Q: The target is ribonuclease H from Actinomycetes: MITVSTDGSCLKNPGGAIGWAWVNHAGPSMSGGEISGTNQIAELRALLEAVIAHPGSEALLIESDSQYAIKCASEWLPGWKRRGWKTASGGAVQNLELVQGIDRAITERSGPVRFRWVRGHVGNYFNEMADKLAGEAARAVAAAPEPAAPWRGSESPSPQTRPKGLEPEPDLTLF

The starting minibinder is: MKKQLLYAFKYLAKQIIKSLKQIAKRAKKSGKPFSKKFKKAFAKQLAQNMKTLRFIFIEILKQ

This is the structural model for those sequences.
């Protein structure tokens, strides 16, 4: 069984730079970024990249801390396909191109793809590696090119507020 | 299997090239050099991604 951890990062959700990463537990890894996106896009992109990069007949286990990404790639997919890519209420499926890409990647892979939810930020070694790589990729995209040299006061950016006790992401994001 | 590995290799290589093109386009528009922080972070990312491509290429050769 091939085991791969995935994670996505978005610096300012929505619209900020994103990073995605996957880490194969046997060593290989990959990451990348885009100038703009959402948390959901970053997580879906990490999952898609992981499936494409691990072809073959061996079972592929993807670990993710995103219930949304796992549900898009598993639980919700049959219903969307049956309804012609519409939600149960008849609305548009969010992130449809990525979701369809994931469906094609899984379907065209010869071996099965399985998913495991893991709790983020609790010391899971490979989840934390994927998180670090995704964050670094997002920050790299956001940092280039070098901005104009503005006034250099003695300001220090202080953290204003951090997300605290965030509610779990709902089963469906925007039906 | 060789076909699937070739597809994976081509796809991942294309993503790396796309990233490089986007960075070059942004640098041209700004007219500014890349920051030291960006150069270090991107070089690290690129090195790791190229190592993975090399791994896949070696797997193709085993087929």
């Amino acid at each position: 069984m091939i085991t791969v951890s995935t994670d996505g990062s978005c610096l300012k959700n929505p619209g900020g730079a994103i990073g995605w990463a996957w880490v194969n537990h046997a060593g290989p890894s990959m990451s990348g970024g885009e100038i703009s996106g959402t948390n959901q896009i970053a997580e879906l992109r990490a999952l898609l990249e992981a499936v494409i990069a691990h072809p073959g007949s061996e079972a592929l286990l993807i670990e993710s801390d995103s219930q949304y990404a796992i549900k898009c790639a598993s639980e919700w997919l049959p219903g969307w396909k049956r309804r012609g890519w519409k939600t149960a209420s008849g609305g548009a499926v969010q992130n449809l191109e990525l979701v369809q890409g994931i469906d094609r990647a899984i379907t065209e892979r010869s071996g099965p793809v399985r998913f495991r939810w893991v709790r983020g930020h609790v010391g899971n070694y490979f989840n934390e590696m994927a998180d670090k790589l995704a964050g670094e990729a997002a920050r790299a995209v956001a940092a280039a090119p070098e901005p104009a040299a503005p006034w250099r006061g003695s300001e220090s950016p202080s953290p204003q507020t951090r997300p605290k006790g965030l509610e779990p992401e709902p089963d469906l994001t925007l039906f | 299997m060789k076909k699937q590995l070739l597809y994976a290799f081509k796809y991942l290589a294309k993503q790396i090239i796309k990233s490089l093109k986007q960075i070059a386009k942004r640098a041209k528009k700004s007219g500014k050099p890349f920051s030291k922080k960006f150069k270090k972070a991107f070089a690290k990312q690129l090195a790791q991604n190229m190592k993975t491509l090399r791994f896949i290429f070696i797997e193709i050769l085993k087929q």

A: Every structure and outcome here is a computed prediction, with nothing measured in a lab.

Q: Does the Arg26Tyr/Phe38Tyr design lose affinity for the target?

A: Yes, the predicted loss is large, and the starting design remains the reference. Arg26, in the binder's first helix, lies against the target's Ile35 and hydrogen-bonds to its Val141 backbone. Phe38, in the second helix, covers the target's Ala140, Ala143 and Ala144. With both tyrosines there is no reliable placement, so neither can be singled out.

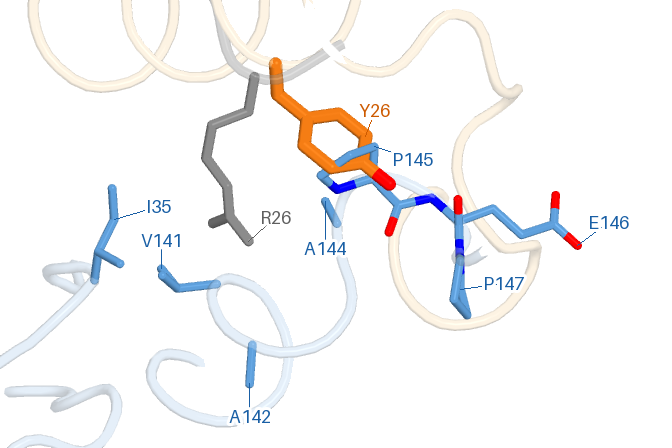
Arg26Tyr overlaid on the reference pose near the target's Ile35 and Val141, with the old side chain gray, the new one orange and target residues blue. In every panel, a dashed line is a polar contact in that particular model; the discussion ignores those that don't recur across predictions.

Q: Would Arg26Lys/Asn49Leu be a stronger or a weaker candidate?

A: Much weaker, the predictions suggest. Asn49, in the second helix, touches the target's Met30 and hydrogen-bonds to its Ser31 backbone, a bond leucine's side chain cannot make. Lysine keeps arginine's charge but has less reach. The binding mode becomes uncertain, and either swap could be responsible.

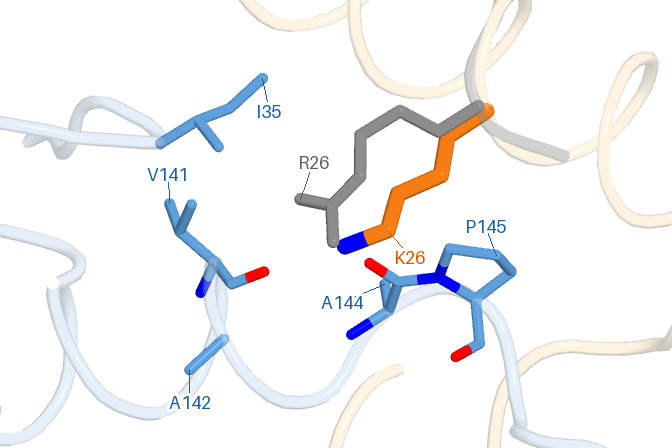
Arg26Lys overlaid on the reference pose near the target's Ile35 and Val141.

Q: Does Arg26Val/Thr52Ser leave binding intact?

A: No, predicted binding is severely impaired. Thr52, in the second helix, rests on the target's Trp22 and hydrogen-bonds to its Ser29 backbone. Serine keeps the hydroxyl but drops a methyl, and valine is far shorter than arginine. Either could cost packing, though no dependable pose emerges to show it.

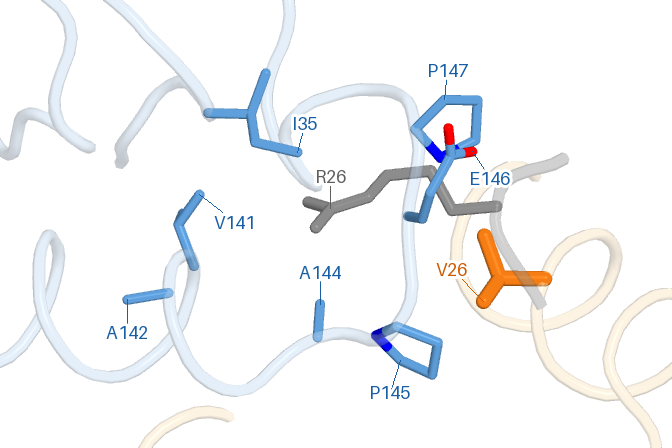
Arg26Val beside the target's Ile35 and Val141.

Q: Does Leu12Gln lose affinity?

A: Yes, a great deal in the prediction. Leu12, in the first helix, sits against the target's Met30 and Ala53. Glutamine keeps only Met30, the binder shifts, and its Ile16 comes off that methionine. A polar amide probably suits this greasy patch poorly.

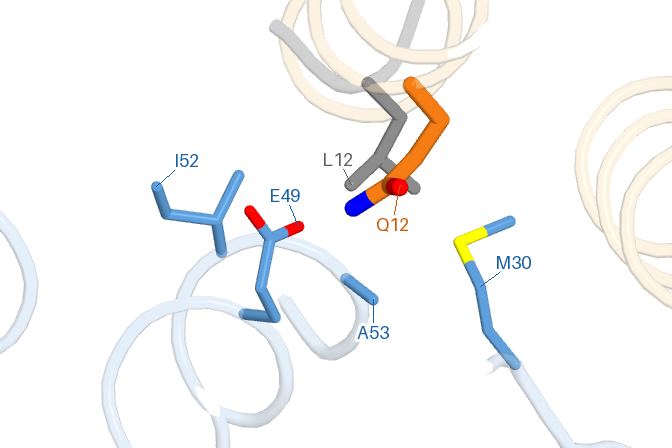
Leu12Gln among the target's Met30, Glu49, Ile52 and Ala53.

Q: Is Phe34Val a stronger or a weaker candidate?

A: Neither; it is predicted to be equivalent, and the reference stands. Phe34, in the binder's loop, only grazes the target's Pro145, as does valine. In this pose the ring seems to contribute little.

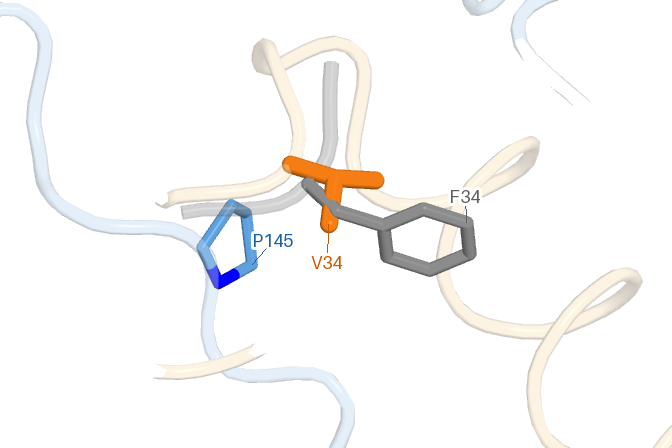
Phe34Val near the target's Pro145, with the old binder overlaid on the new pose.

Q: Does Arg26Asp leave binding intact?

A: No, modelled binding falls sharply, with no trustworthy pose. Here position 26 changes alone. A short, negatively charged side chain is probably a poor replacement along the nonpolar surface around the target's Ile35 and Val141.

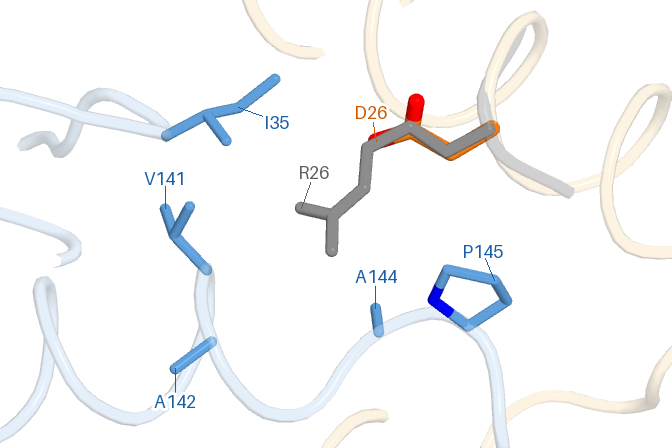
Arg26Asp overlaid on the reference pose near the target's Ile35 and Val141.

Q: Does Ser30Ala/Gln48Arg lose affinity?

A: No, it gains predicted affinity and becomes the reference. Ala30, in the first helix, touches the target's Pro145 as serine did. In the second helix, Gln48's hydrogen bond to the target's Ser29 gives way to arginine lying against Ser29 and Leu133, and the pose adjusts. Arginine's longer reach or alanine's preference for helices may help; the two are not separated.

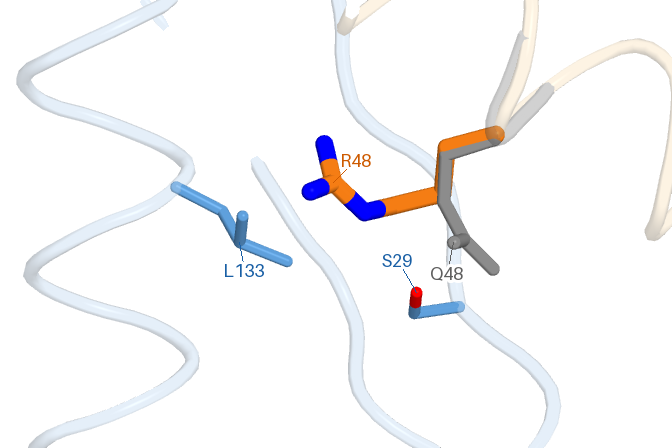
Gln48Arg beside the target's Ser29 and Leu133.

Q: Would Gln4Met/Gln45Lys be stronger or weaker?

A: Far weaker, by prediction. Gln4, early in the first helix, touches the target's Pro55 and hydrogen-bonds to its Gly56 backbone and Ser110. Methionine is poorly equipped for such bonds. Gln45, in the second helix, rests on the target's Ser31, where lysine would add a charge. Without a credible pose, the cause stays open.

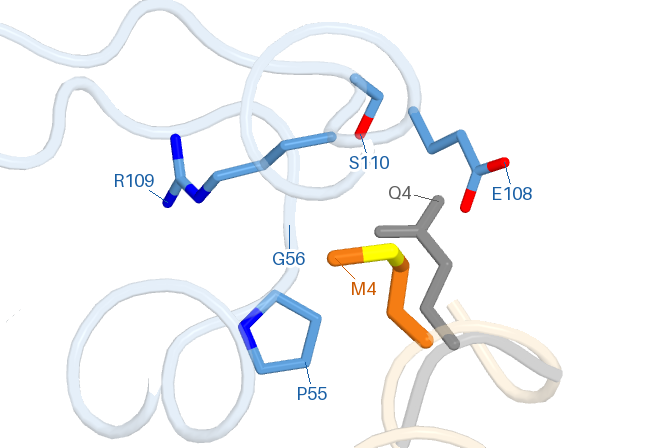
Gln4Met overlaid on the reference pose near the target's Pro55, Gly56 and Ser110.

Q: Does Tyr11Asn/Thr52Met leave binding intact?

A: No, predicted binding is badly impaired, and no clear pose survives. Tyr11, in the first helix, hydrogen-bonds to the target's Glu49 and packs against it and Ile52. Asparagine is probably too short for both jobs, while methionine removes the hydroxyl that Thr52 offers the target's Ser29 backbone. Either could matter.

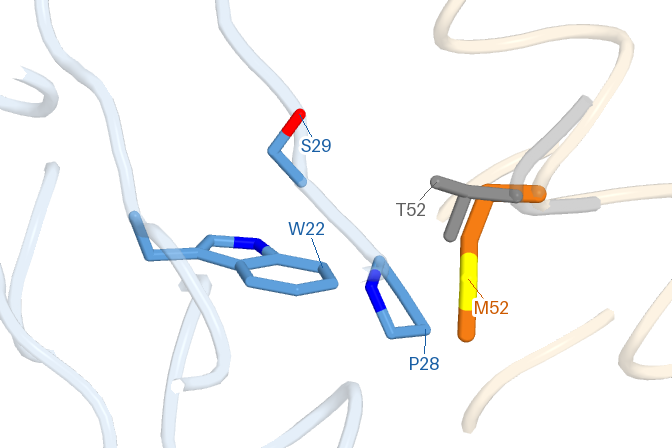
Thr52Met overlaid on the reference pose near the target's Trp22, Pro28 and Ser29.

Q: Does Gln4Glu/Phe38Ala lose affinity?

A: No, computed affinity rises, making this the reference. Glu4 keeps glutamine's contacts and adds a hydrogen bond to the target's Ser110 backbone, as suits a carboxylate. Ala38 touches only the target's Ala143, but the binder resettles: its Phe42 now meets Ala140 and Val141, and its Phe34 meets Ala144. Arg26 loses a bond to the target's Pro145 backbone. The gain may come from the new bond, the repacking or both.

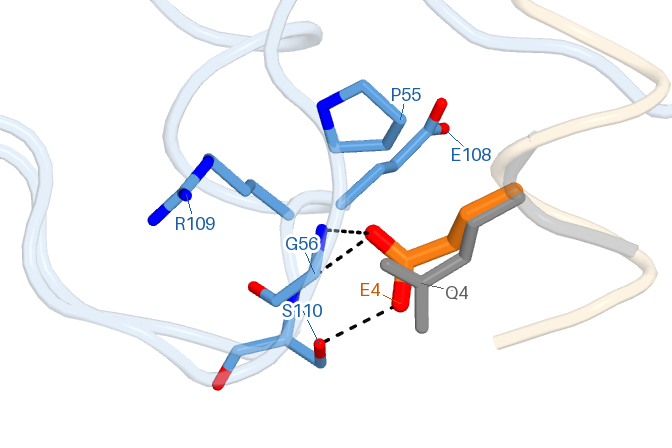
Gln4Glu near the target's Pro55, Gly56 and Ser110, with the old binder overlaid on the new pose.

Q: Is Arg26Met/Phe42Trp stronger or weaker?

A: Neither; it seems equivalent in the predictions and is not carried forward. Arg26 here touches the target's Ile35 and Ala144, bonds to its Val141 backbone and forms a salt bridge with its Glu146. Methionine only packs against Val141. Trp42, in the second helix, keeps the target's Ala140 and Val141 but loses Ala144, and the binder's Lys32 leaves Pro145. The contacts do not explain why these losses cost so little.

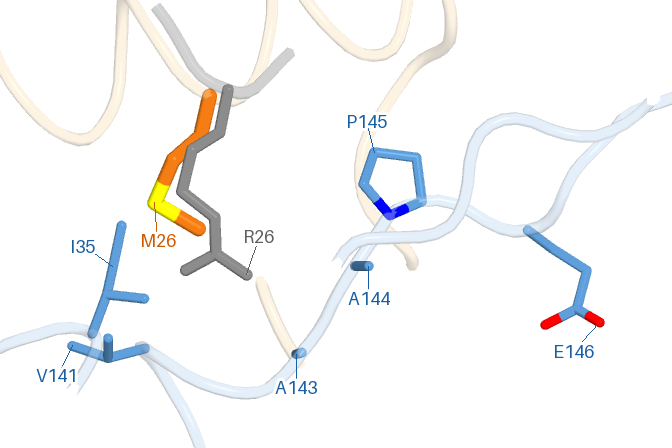
Arg26Met near the target's Ile35, Val141 and Glu146.

Q: Does Glu4Val/Phe34Ala leave binding intact?

A: No, the predicted damage is large. Valine still touches the target's Pro55 but loses the hydrogen bonds to Gly56 and Ser110. Ala34 gives up the ring's contacts with the target's Ala144 and Pro145. The binder moves, dislodging its Leu5 and Phe42, although its Lys44 gains a salt bridge to the target's Glu136. Both ends of the interface seem to loosen.

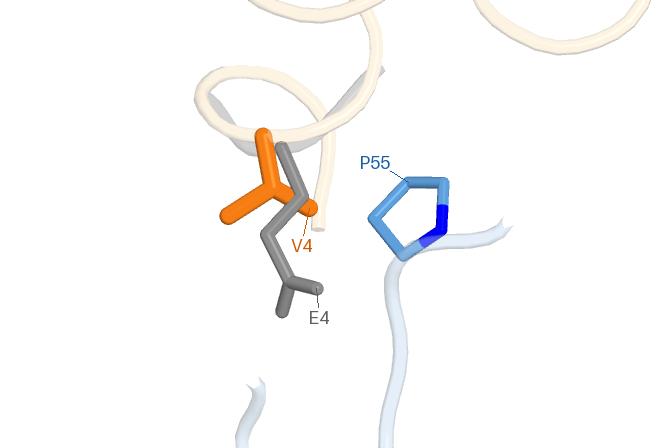
Glu4Val beside the target's Pro55, with the old binder overlaid on the new pose.

Q: Does Ser35Pro lose affinity?

A: No, predicted affinity improves, and this becomes the reference. Ser35, in the binder's loop, has no lasting contact, whereas proline packs against the target's Pro145 as the pose shifts. Its ring adds nonpolar surface and may also stiffen the loop in a useful shape.

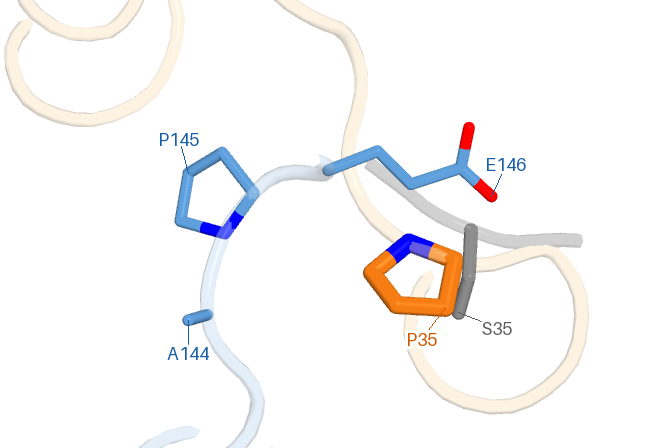
Ser35Pro near the target's Ala144, Pro145 and Glu146, with the old binder overlaid on the new pose.

Q: Would Glu4Asp/Ile16Met be stronger or weaker?

A: Weaker, the predictions indicate. Aspartate keeps the charge and the contact with the target's Pro55, but loses Gly56 and Ser110, probably for lack of reach. Met16, in the first helix, touches the target's Met30 as isoleucine did. The binder shifts, also breaking a backbone hydrogen bond between its Pro33 and the target's Glu146. Neither swap is isolated.

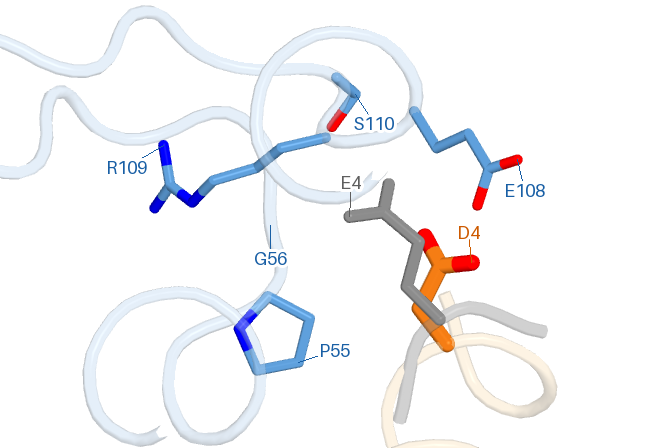
Glu4Asp near the target's Pro55, Gly56 and Ser110.

Q: Does Leu12Ala leave binding intact?

A: No, it impairs predicted binding. Alanine touches the target's Met30 but not Ala53, and the shifted binder loses its loop contacts with the target's Glu146. Together with the glutamine result, this suggests that position 12 needs both nonpolar character and bulk.

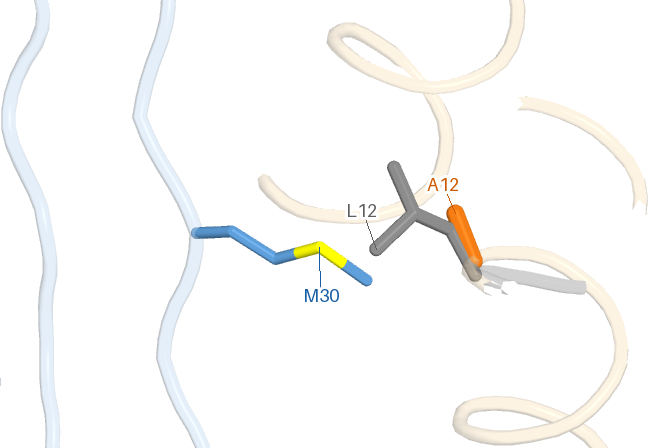
Leu12Ala beside the target's Met30, with the old binder overlaid on the new pose.

Q: Does Arg26Leu/Ile56Tyr lose affinity?

A: No, predicted affinity is preserved, and the reference is unchanged. Leucine trades arginine's bonds to the target's Val141 and Ala143 backbone for packing against Ile35 and Ala144. In the second helix, Ile56 hardly reaches the target's Ala53, while tyrosine packs there and bonds to its backbone. The binder shifts, its Leu5 and Leu12 each losing a contact. Gains and losses may cancel.

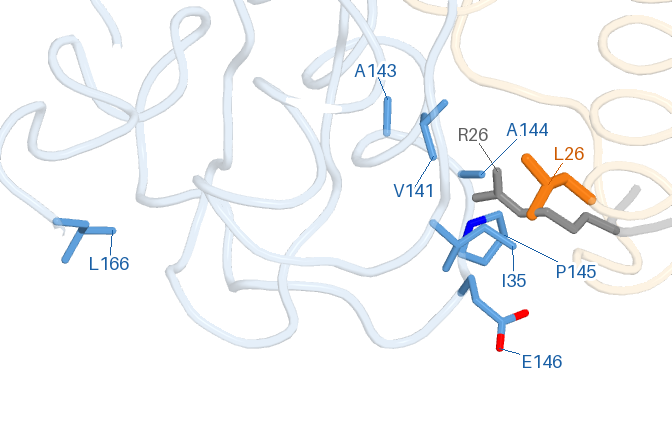
Arg26Leu near the target's Ile35, Val141, Ala143 and Ala144.

Q: Is Ala43Asp/Asn49Val stronger or weaker?

A: Much weaker in the predictions, with no convincing placement. Ala43, in the second helix, has no stable target contact, while valine removes the amide that bonds to the target's Ser31 backbone. Position 49 is the likelier cause, though aspartate could also destabilize the helix.

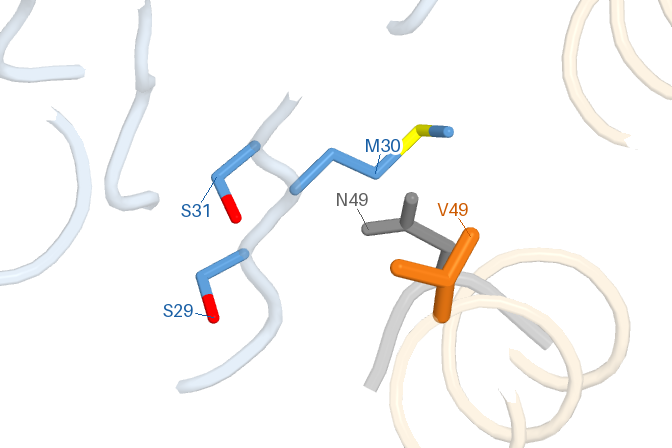
Asn49Val overlaid on the reference pose near the target's Ser29, Met30 and Ser31.

Q: Does Lys32Val/Gln45Asn leave binding intact?

A: No, predicted binding weakens. Lys32, in the binder's loop, stretches along the target from Pro145 to Ala148; valine reaches only Pro145, and Pro33's backbone bond to the target's Glu146 disappears. Asn45 replaces packing against the target's Ser31 with hydrogen bonds to it. The lost loop contacts may outweigh these, but the swaps are not separated.

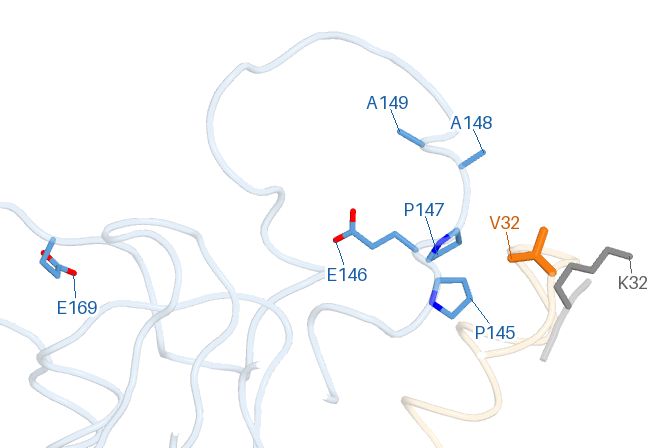
Lys32Val beside the target's Pro145, Glu146, Pro147 and Ala148.

Q: Does Asn49Gln lose affinity?

A: Yes, predicted affinity drops. Glutamine keeps both the contact with the target's Met30 and the bond to its Ser31 backbone. However, the binder shifts, taking its Leu12 off the target's Ala53, Ile16 off Met30 and Gln45 off Ser31. The longer side chain probably preserves its bond at the expense of neighboring packing.

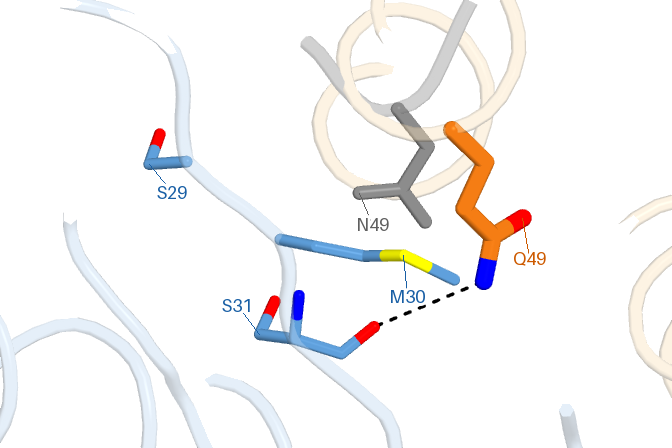
Asn49Gln beside the target's Ser29, Met30 and Ser31.

Q: Which design is best overall?

A: The reference carrying Gln4Glu/Ser30Ala/Ser35Pro/Phe38Ala/Gln48Arg, which is predicted to bind far better than the start, with a confidently modelled interface: MKKELLYAFKYLAKQIIKSLKQIAKRAKKAGKPFPKKAKKAFAKQLARNMKTLRFIFIEILKQ

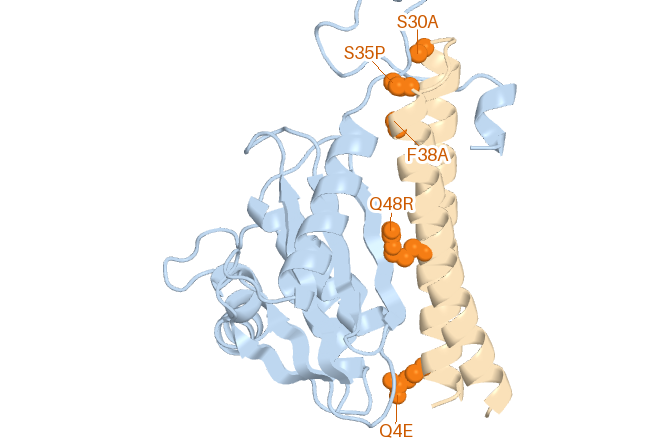
The final complex, with the target pale blue, the binder pale orange and side chains that differ from the start as orange spheres.

Q: What does this target want from a binder?

A: At the center, the predictions favor a bulky nonpolar Leu12 against the target's Met30 and Ala53, and the short amide of Asn49 at its Ser31 backbone. The binder's Tyr11 and Thr52 also combine packing with hydrogen bonds, though neither is changed alone.

At one end, they favor a side chain that can reach and hydrogen-bond to the target's Gly56 and Ser110, such as Glu4. At the other, they favor a loop with Lys32, Phe34 and Pro35 fitted around the target's Pro145, and an aromatic residue at 42 over its Ala140 and Val141. Ala30 with Arg48, and Ala38 with Glu4, are supported only as pairs.

Position 26 accepts arginine or, in later references with accompanying swaps, methionine or leucine. The predictions argue against aspartate there, against a small or polar residue at 12, and against lengthening or removing the amide at 49.